A binder for the DUF3297 family protein from Comamonas faced a familiar chemical problem: a surface on which hydrocarbon side chains, charged groups and loop backbone lay close together. Nonpolar groups gain from being buried, whereas polar groups give up water at a cost and need a partner in return. Here the binder was a nanobody of 126 residues, with three recognition loops, CDR1, CDR2 and CDR3.

Target sequence: MTQPTERPALPDHLSIDPRSPHFVAAVFEHDVGIRFNGQERQDVEEYCVSEGWVKVPAGKTLDRKGRPLLMKLKGTVEAYYR

Starting nanobody: QVQLVESGGGSVQAGGSLRLSCAASGNTIIIAYMGWFRQAPGKEREGVAALNTKSGSTYYADSVKGRFTVSLDNAKNTVYLQMNSLKPEDTALYYCAAGLAFRSPELLSPSSYRYWGQGTQVTVSA

This is the structural model for those sequences.
């Protein structure tokens, strides 16, 4: 009997915002990478694989809480553990 | 949602040592990388040392290899920079920075880091 891995399966929908219903703390105990249209992205804040989108900053302006305005990009999304 | 507070800066003669600390608070689980940067007057901010908080891997600028050591105390969410054999050219404002879990970072690049401390001054006299 093999022991289960400690890394959870990556969710279909995940956000780094702790106020989001899509925030999953156990995933962030590990280093997570995102590819969009086959290329690594360095600016992803939220993704959904089944719906095929990522949310990224829509510029360099931050709100007063240090959070960027986000825009949704449609495409092929892959999430993986590094 | 992450706050970084540096401490440990000061003045020291060449050949001396200093230990910088950076305490992270807030939503620290999303931090994947911690880095130390420095900026001397009239120069661009440059990466000094970095650490992957999940793997423990460390990275150093060539100018500090063998002299500086970055380390992490996970229980305290604190990263340290031990600076030995200090030289006058190490004089700078030193910044702590934190990078997020989704990034594929160039670990010594400022653009890879989301959160920044206010900096702590290190002055090394001849």
């Amino acid at each position: 009997m093999t022991q289960p891995t400690e890394r959870p399966a990556l969710p279909d929908h995940l956000s780094i915002d702790p106020r989001s219903p899509h925030f999953v703390a156990a995933v962030f105990e590990h280093d997570v990478g995102i590819r969009f249209n086959g290329q690594e992205r360095q600016d992803v804040e939220e993704y959904c694989v089944s719906e095929g989108w990522v949310k990224v900053p829509a510029g360099k302006t931050l709100d007063r809480k240090g959070r960027p305005l986000l825009m949704k990009l449609k495409g092929t999304v892959e999430a993986y553990y590094r | 949602q992450v706050q970084l507070v540096e401490s440990g800066g000061g003045s020291v003669q060449a050949g001396g040592s200093l230990r910088l600390s950076c305490a992270a608070s807030g939503n620290t689980i999303i931090i994947a990388y911690m880095g130390w940067f420095r900026q001397a007057p009239g120069k661009e901010r440059e990466g000094v040392a970095a650490l992957n908080t999940k793997s423990g891997s460390t990275y150093y600028a060539d100018s500090v290899k063998g002299r500086f050591t970055v380390s992490l105390d996970n229980a305290k969410n604190t990263v340290y920079l031990q600076m030995n054999s200090l030289k006058p050219e190490d004089t700078a404002l030193y910044y702590c920075a934190a990078g997020l879990a989704f990034r594929s970072p160039e670990l010594l690049s400022p653009s890879s880091y989301r959160y920044w401390g206010q900096g702590t001054q290190v002055t090394v006299s001849a």

All structures and effects on binding were a prediction model's estimates, presumably reasonable but never measured. Each candidate was made from, and compared with, the best design so far, called the template. Residues are numbered sequentially along each chain, without an antibody numbering scheme. Substituted residues always belong to the nanobody, and the partners they touch belong to the target.

The starting nanobody had no reliable pose, so its residues had no assignable contacts. The first candidate carried aspartate in place of Asn27 in CDR1, isoleucine in place of Asn52 in CDR2 and glutamate in place of Phe102 in CDR3. It came out behind in the prediction. It too lacked a settled pose, leaving no contacts to explain the loss.

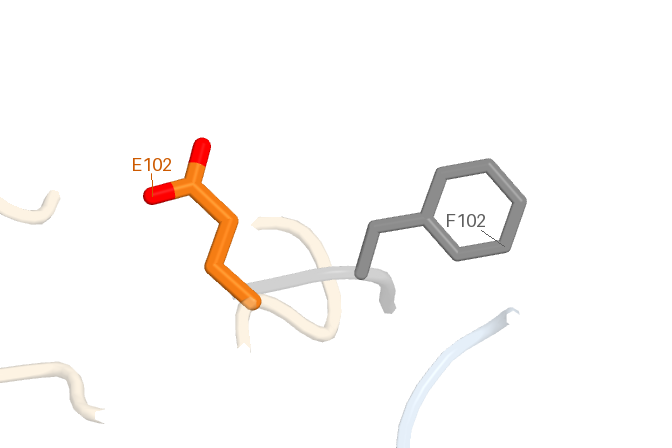
Glutamate in place of Phe102, with the old binder laid onto the new pose, the old side chain gray, the new one orange and no target residue (otherwise blue) near enough to draw. Here and below, any dashes link polar atoms that lie close in one sampled model; the text counts only contacts that most of the models share.

The second candidate had glycine in place of Ile29 and serine in place of Ile30 in CDR1, with glycine for Ser104 and glutamate for Arg114 in CDR3. It was expected to be a weaker binder. Again no pose could be trusted, though removing two isoleucines may have cost useful nonpolar surface.

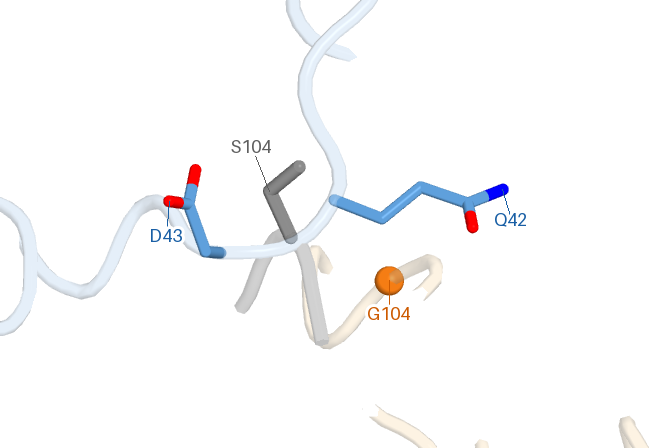
Glycine in place of Ser104 near the target's Gln42 and Asp43, with the old binder laid onto the new pose.

Next came leucine in place of Lys54 in CDR2, asparagine in place of Phe102 and alanine in place of Ser104. The combination was predicted to weaken binding. Its placement remained uncertain, and the starting nanobody stayed the template.

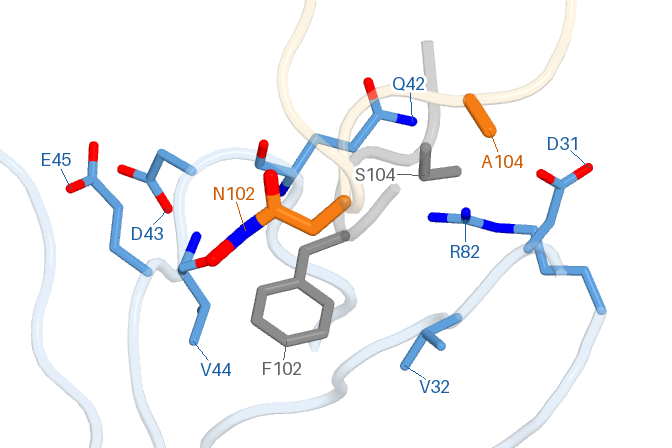
Asparagine in place of Phe102 and alanine in place of Ser104, near the target's Asp31, Val32, Gln42 and Arg82.

The fourth candidate altered CDR3 on either side of Phe102, with valine in place of Ala101 and aspartate in place of Arg103. It came out far ahead in the prediction and became the template. A well-defined pose appeared, in which Val101 rested against the target's helical Phe28. Asp103 hydrogen-bonded to the backbone of Asp43, and its own backbone bonded to Arg82. Nonpolar packing beside polar anchoring may have settled the loop, although the two substitutions could not be credited separately.

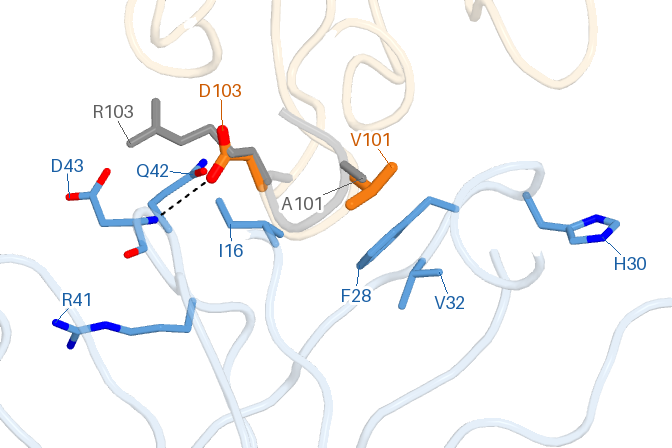
Valine in place of Ala101 and aspartate in place of Arg103, near the target's Phe28, Gln42 and Asp43.

Arginine was then put back in place of Asp103, the partner of Asp43 and Arg82, along with alanine in place of Ser104, which lay against Glu40 and bonded through its backbone to Gln42. The prediction put this candidate far behind. Arg103 kept the Arg82 bond but turned to Gln42, while Ala104 only packed against Gln42. The nanobody's Arg114 also lost hold of Asp43 and Val44. The spread of these changes suggested that CDR3 sat differently as a whole.

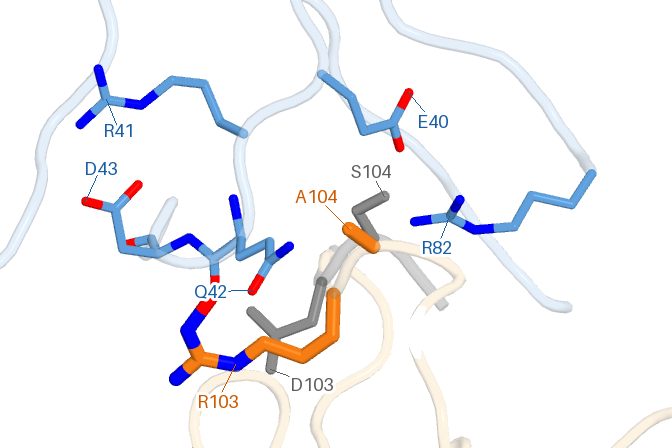
Arginine in place of Asp103 and alanine in place of Ser104, near the target's Glu40, Gln42, Asp43 and Arg82.

Alanine in place of Ser104 appeared again, now with valine in place of Ile30, which touched Ile16 and Phe28, and alanine in place of Pro110, a CDR3 residue without a steady partner. This candidate was expected to be a stronger binder, and all three substitutions were carried forward. Val30 and Ala104 kept their predecessors' contacts and Ala110 made none, so the contacts did not explain the gain. The serine hydroxyl at 104 did seem dispensable, as the bond to Gln42 came from the backbone.

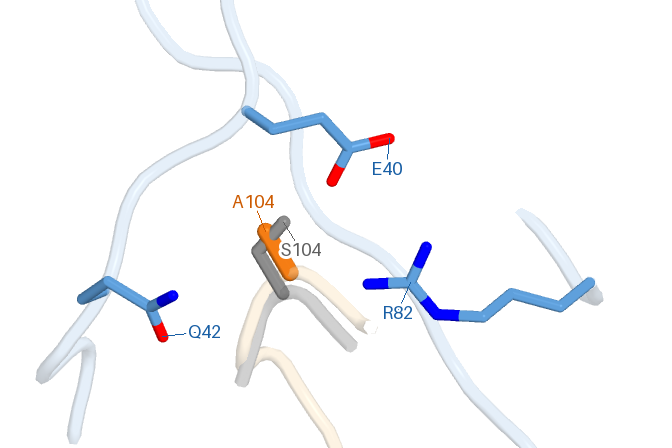
Alanine in place of Ser104, beside the target's Glu40, Gln42 and Arg82.

The seventh candidate put threonine in place of Lys54 and histidine in place of Ala104, the neighbor of Glu40 and Gln42. The lysine had lain along Glu29, His30 and Asp31 and hydrogen-bonded to the backbone of Phe28. Predicted binding weakened sharply. His104 kept the alanine's contacts, but Thr54 reached only His30, and the nanobody's Ile29 came away from Phe28. Threonine was probably too short to replace a long, positive side chain on this acidic stretch.

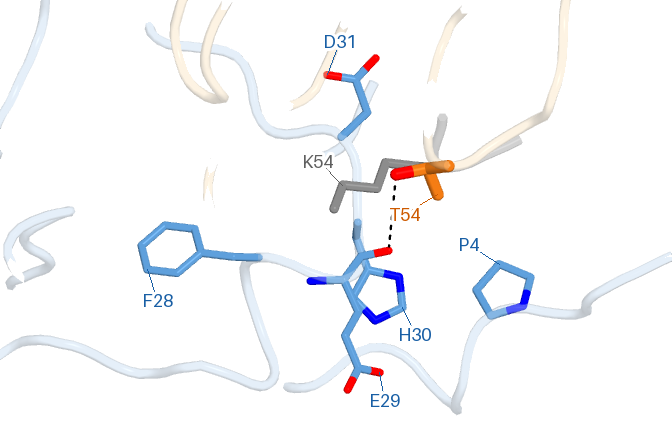
Threonine in place of Lys54, near the target's Phe28, Glu29, His30 and Asp31.

Isoleucine in place of Asn27 was paired with valine in place of Phe102. The asparagine had bonded to the backbone of Ile16 and touched Pro18. The phenylalanine had nestled among Leu14, Ile16, Phe28, Val32, Ile34, Val44 and Tyr47, pairing backbone to backbone with Val32. The candidate fell far behind in the prediction, and its pose became uncertain. Either substitution could have been responsible, since isoleucine has no side-chain hydrogen-bonding group and valine would fill much less of that hydrophobic pocket.

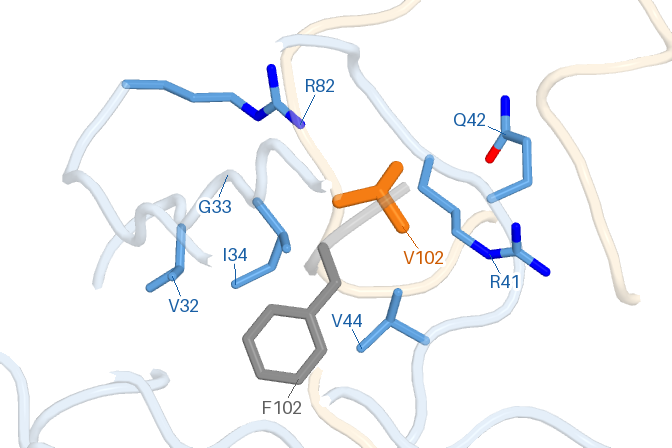
Valine in place of Phe102, laid onto the template's pose near the target's Val32, Ile34 and Val44.

The ninth candidate had glutamate in place of Tyr33 in CDR1, and in CDR3 alanine in place of Val101, arginine in place of Asp103 and glutamine in place of Leu107. Tyr33 had hydrogen-bonded to Asp31, Val101 had touched Phe28, and Leu107 had no steady partner. Asp103 had bonded to Arg82 and the Asp43 backbone, close to the like charge of Asp43. The set was predicted to strengthen binding greatly and became the new template.

Arg103 now formed a salt bridge with Asp31 and kept its backbone bond to Arg82, despite that residue's positive charge. Ala101 still touched Phe28, while Glu33 and Gln107 made no steady contact. Ala104 gained a backbone pairing with Arg41, and Arg114 exchanged Asp43 and Val44 for the backbone of Gln42. Trading an acid-acid encounter for a salt bridge plausibly helped, but arginine at 103 had also been present in the unsettled starting nanobody and the fifth candidate. Its value apparently depended on its surroundings, perhaps including the release of Asp31 by Tyr33.

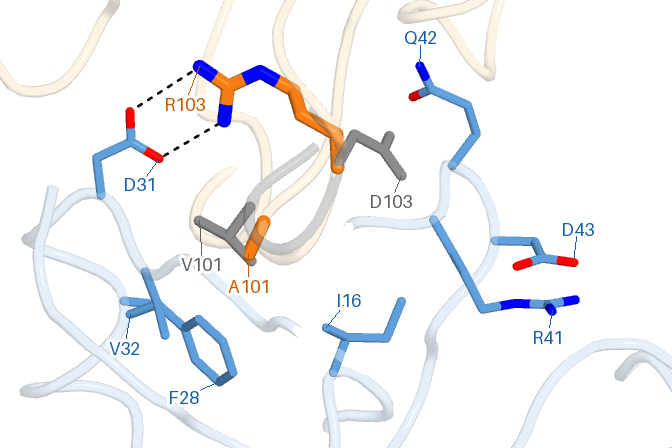
Alanine in place of Val101 and arginine in place of Asp103, near the target's Phe28, Asp31, Gln42 and Asp43.

The tenth candidate combined arginine in place of Ser55, a CDR2 residue with no steady contact, and leucine in place of Phe102, which now touched Glu45 as well as its pocket. It was expected to be a much weaker binder. Leu102 kept the nonpolar partners but lost Glu45 and the backbone pairing with Val32. Arg55 formed a salt bridge with Asp31, close to the like-charged Arg82, while Arg103 lost its own bridge. The two nanobody arginines may have competed for one carboxylate, and leucine may have seated the loop less well than a flat ring.

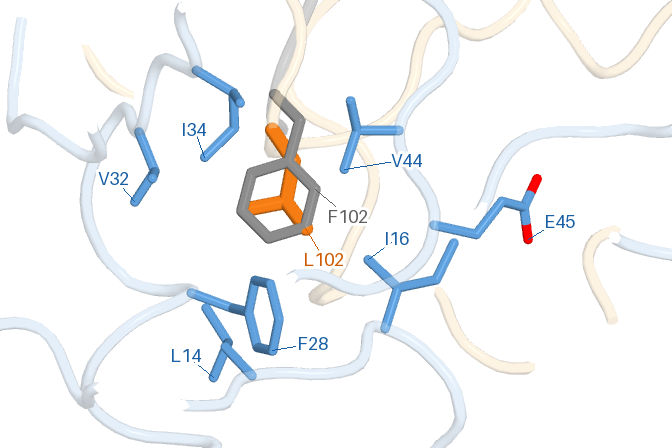
Leucine in place of Phe102, among the target's Leu14, Ile16, Phe28, Val32, Ile34, Val44 and Glu45.

Serine in place of Ile29, which lay against Phe23, Ala25 and Phe28, was tried with phenylalanine in place of the unengaged Ser55. This candidate came out far behind in the prediction, with no dependable pose. A small polar side chain was probably a poor cover for that nonpolar patch, though the added ring at 55 could also have interfered.

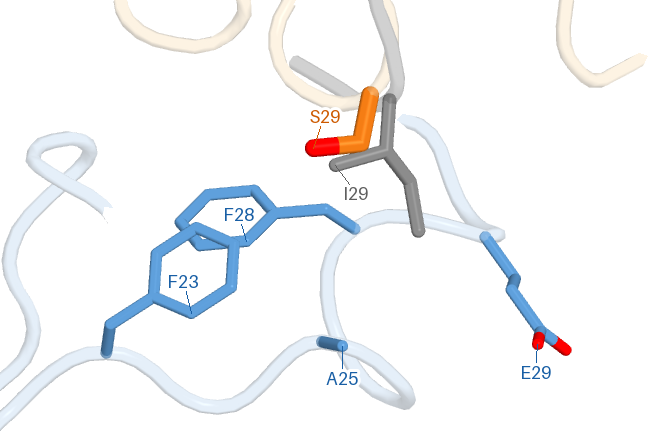
Serine in place of Ile29, laid onto the template's pose near the target's Phe23, Ala25 and Phe28.

The twelfth candidate placed glutamate at Ala32 in CDR1 and arginine at Ser111 in CDR3, positions that had only grazed Asp31 and Gln42, respectively. A large loss of binding was predicted. Glu32 pressed against the like-charged Asp31, and Arg111 merely brushed Glu40 and Gln42. In the nanobody, Lys54 lost its packing on His30 and Asp31, and Ile29 left Phe28. Crowding and repulsion at Asp31 may have displaced both loops.

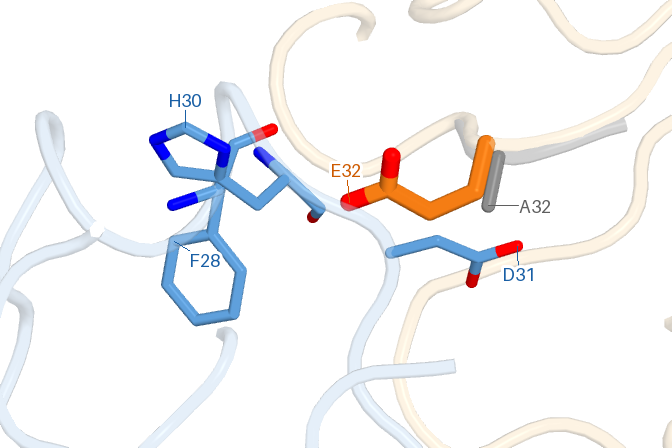
Glutamate in place of Ala32, beside the target's Phe28, His30 and Asp31.

Methionine in place of Pro105, which rested on Arg82, came with tyrosine in place of Arg114, which bonded to the Gln42 backbone and formed a salt bridge with Glu45. The pair was predicted to weaken binding severely. Met105 kept Arg82 and added a backbone bond to Glu40, while Tyr114 packed on Asp43 and Pro57 and hydrogen-bonded to Glu45. However, the salt bridge was gone, as was the backbone pairing of Phe102 with Val32. The new contacts seemingly could not repay the lost charge pair and a less well seated CDR3.

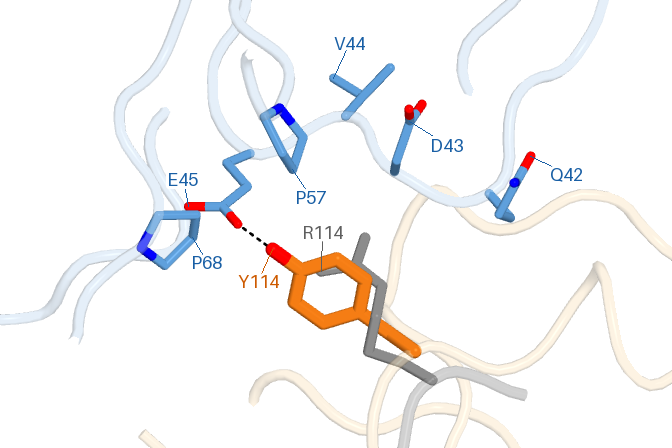
Tyrosine in place of Arg114, near the target's Gln42, Asp43, Glu45 and Pro57.

Another candidate had isoleucine in place of Lys54, which ran from Phe28 to Asp31, and leucine in place of Ala101, which touched Phe28. It was expected to bind much more weakly, and no clear pose emerged. Isoleucine could not supply the lysine's charge or hydrogen bond, and leucine may have overfilled a space that had accepted alanine and valine.

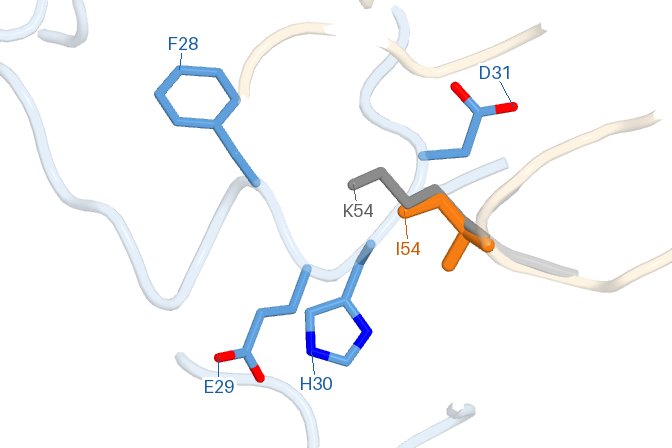
Isoleucine in place of Lys54, laid onto the template's pose near the target's Phe28, Glu29, His30 and Asp31.

Tryptophan in place of Val30, which packed on Ile16 and Phe28, was combined with methionine in place of Leu100, a CDR3 residue just within reach of Ile16. The prediction placed the result far behind and left its pose undetermined. Since isoleucine and valine had both fitted at 30, the bulk of the indole ring was the likelier difficulty.

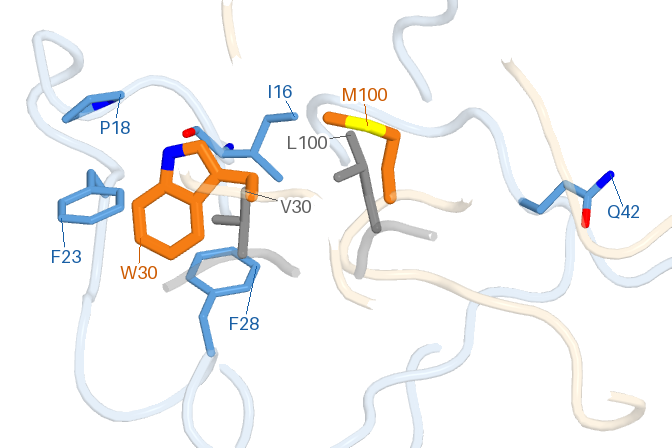
Tryptophan in place of Val30 and methionine in place of Leu100, near the target's Ile16, Pro18, Phe23 and Phe28.

The sixteenth candidate carried tyrosine in place of Ala32, at the edge of Asp31, and glutamine in place of Lys54, the partner of the Phe28 backbone. Predicted binding dropped steeply, and the nanobody could no longer be placed reliably. Tyrosine may have been too large for the gap, while glutamine offered hydrogen bonding without the lysine's reach or charge.

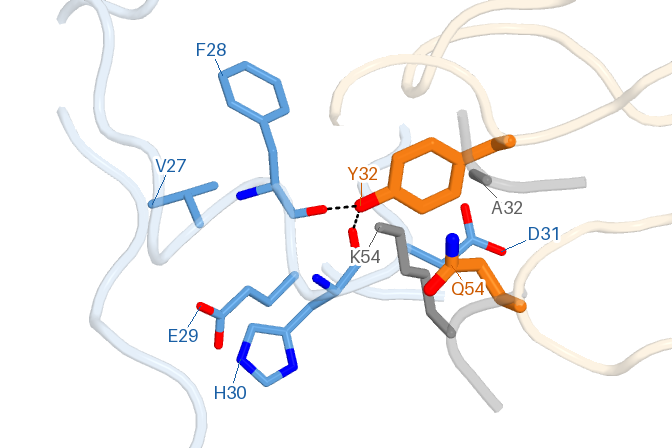
Tyrosine in place of Ala32 and glutamine in place of Lys54, near the target's Phe28, Glu29, His30 and Asp31.

Threonine in place of the unengaged Ser55 was next joined with tyrosine in place of the pocket-filling Phe102. The candidate was expected to be a far weaker binder and had no settled pose. Although both substitutions were conservative, a tyrosine hydroxyl would be costly to bury among hydrocarbon side chains. A contribution from Thr55 could not be excluded.

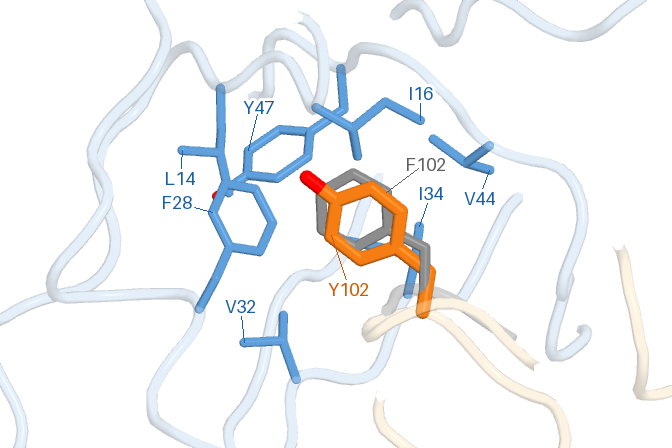
Tyrosine in place of Phe102, among the target's Leu14, Ile16, Phe28, Val32, Ile34, Val44 and Tyr47.

The eighteenth candidate had asparagine in place of Lys54, serine in place of Gly56, threonine in place of Phe102 and arginine in place of Ser112. Lys54 had held the Phe28 to Asp31 stretch and Phe102 the pocket, while Ser112 had hydrogen-bonded to Gln42 and Gly56 had no steady partner. It came out far behind in the prediction, without a credible pose. Shortening two extensively engaged side chains was a plausible cause, but no single substitution could be blamed.

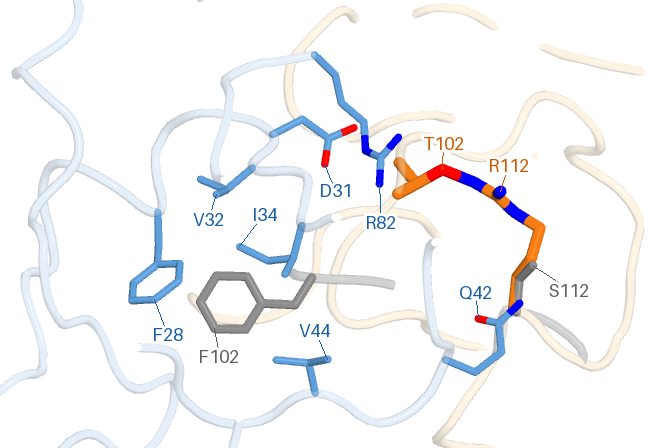
Threonine in place of Phe102 and arginine in place of Ser112, laid onto the template's pose near the target's Phe28, Val32, Ile34 and Gln42.

Histidines in place of Ala32 and Ser111, which lightly touched Asp31 and Gln42, accompanied arginine in place of Lys54, the neighbor of Glu29, His30 and Asp31. These substitutions were predicted to weaken binding greatly, and the pose was again unresolved. Preserving the positive charge at 54 was not enough here. The broader guanidinium group may have fitted poorly, or a histidine may have crowded the interface.

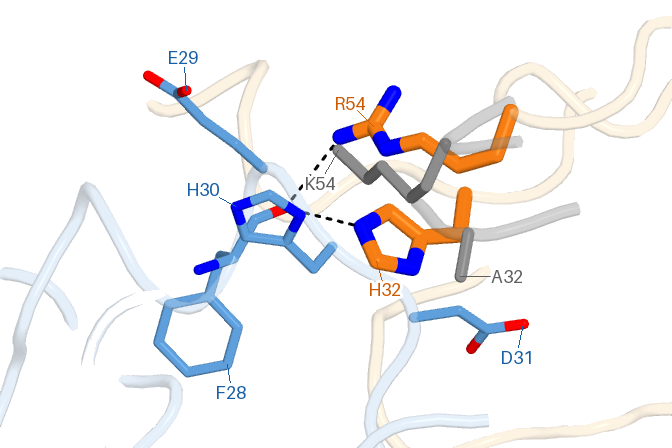
Histidine in place of Ala32 and arginine in place of Lys54, near the target's Phe28, Glu29, His30 and Asp31.

The ninth candidate thus remained the best design, with a confidently modelled interface and much stronger predicted binding than the starting nanobody. It differed from the start by Val30, Glu33, Ala104, Gln107 and Ala110, positions 101 and 103 having returned to their original residues.

Final nanobody: QVQLVESGGGSVQAGGSLRLSCAASGNTIVIAEMGWFRQAPGKEREGVAALNTKSGSTYYADSVKGRFTVSLDNAKNTVYLQMNSLKPEDTALYYCAAGLAFRAPEQLSASSYRYWGQGTQVTVSA

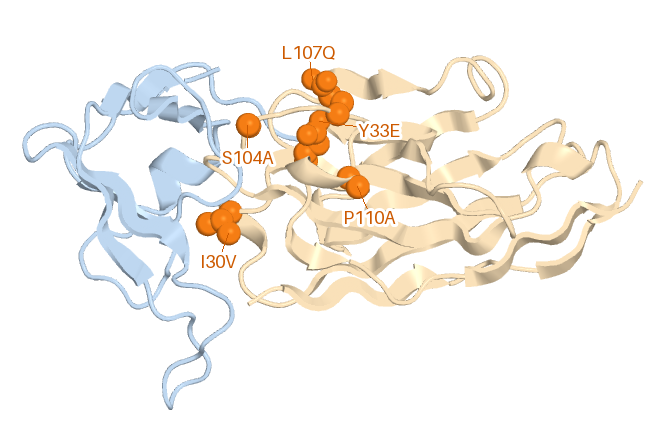
The whole final complex, with the target pale blue, the nanobody pale orange and side chains that differ from the start shown as orange spheres.

Because substitutions always came in groups, the preferences at single positions remained inferences. Above all, the predictions favored phenylalanine at nanobody position 102, filling the target's pocket of Leu14, Ile16, Phe28, Val32, Ile34, Val44 and Tyr47 and pairing with the Val32 backbone. Around the target's Phe28 they favored modest aliphatic side chains: isoleucine at 29, valine at 30 and alanine at 101.

At the polar rim, the favored nanobody residues were Lys54 along the Phe28 to Asp31 stretch, Asn52 and Arg103 at Asp31, and Arg114 at Glu45. Asn27 bonded to the Ile16 backbone, Ala104 and Ser112 held the loop around Gln42, and Pro105 rested on Arg82. The predictions disfavored candidates with a smaller or more polar residue at 102, any tested replacement of Lys54, small residues at 29, or added bulk at 30 and 32. They also counseled against pressing an acid on the target's Asp31, or offering it a new salt bridge at the expense of an existing one.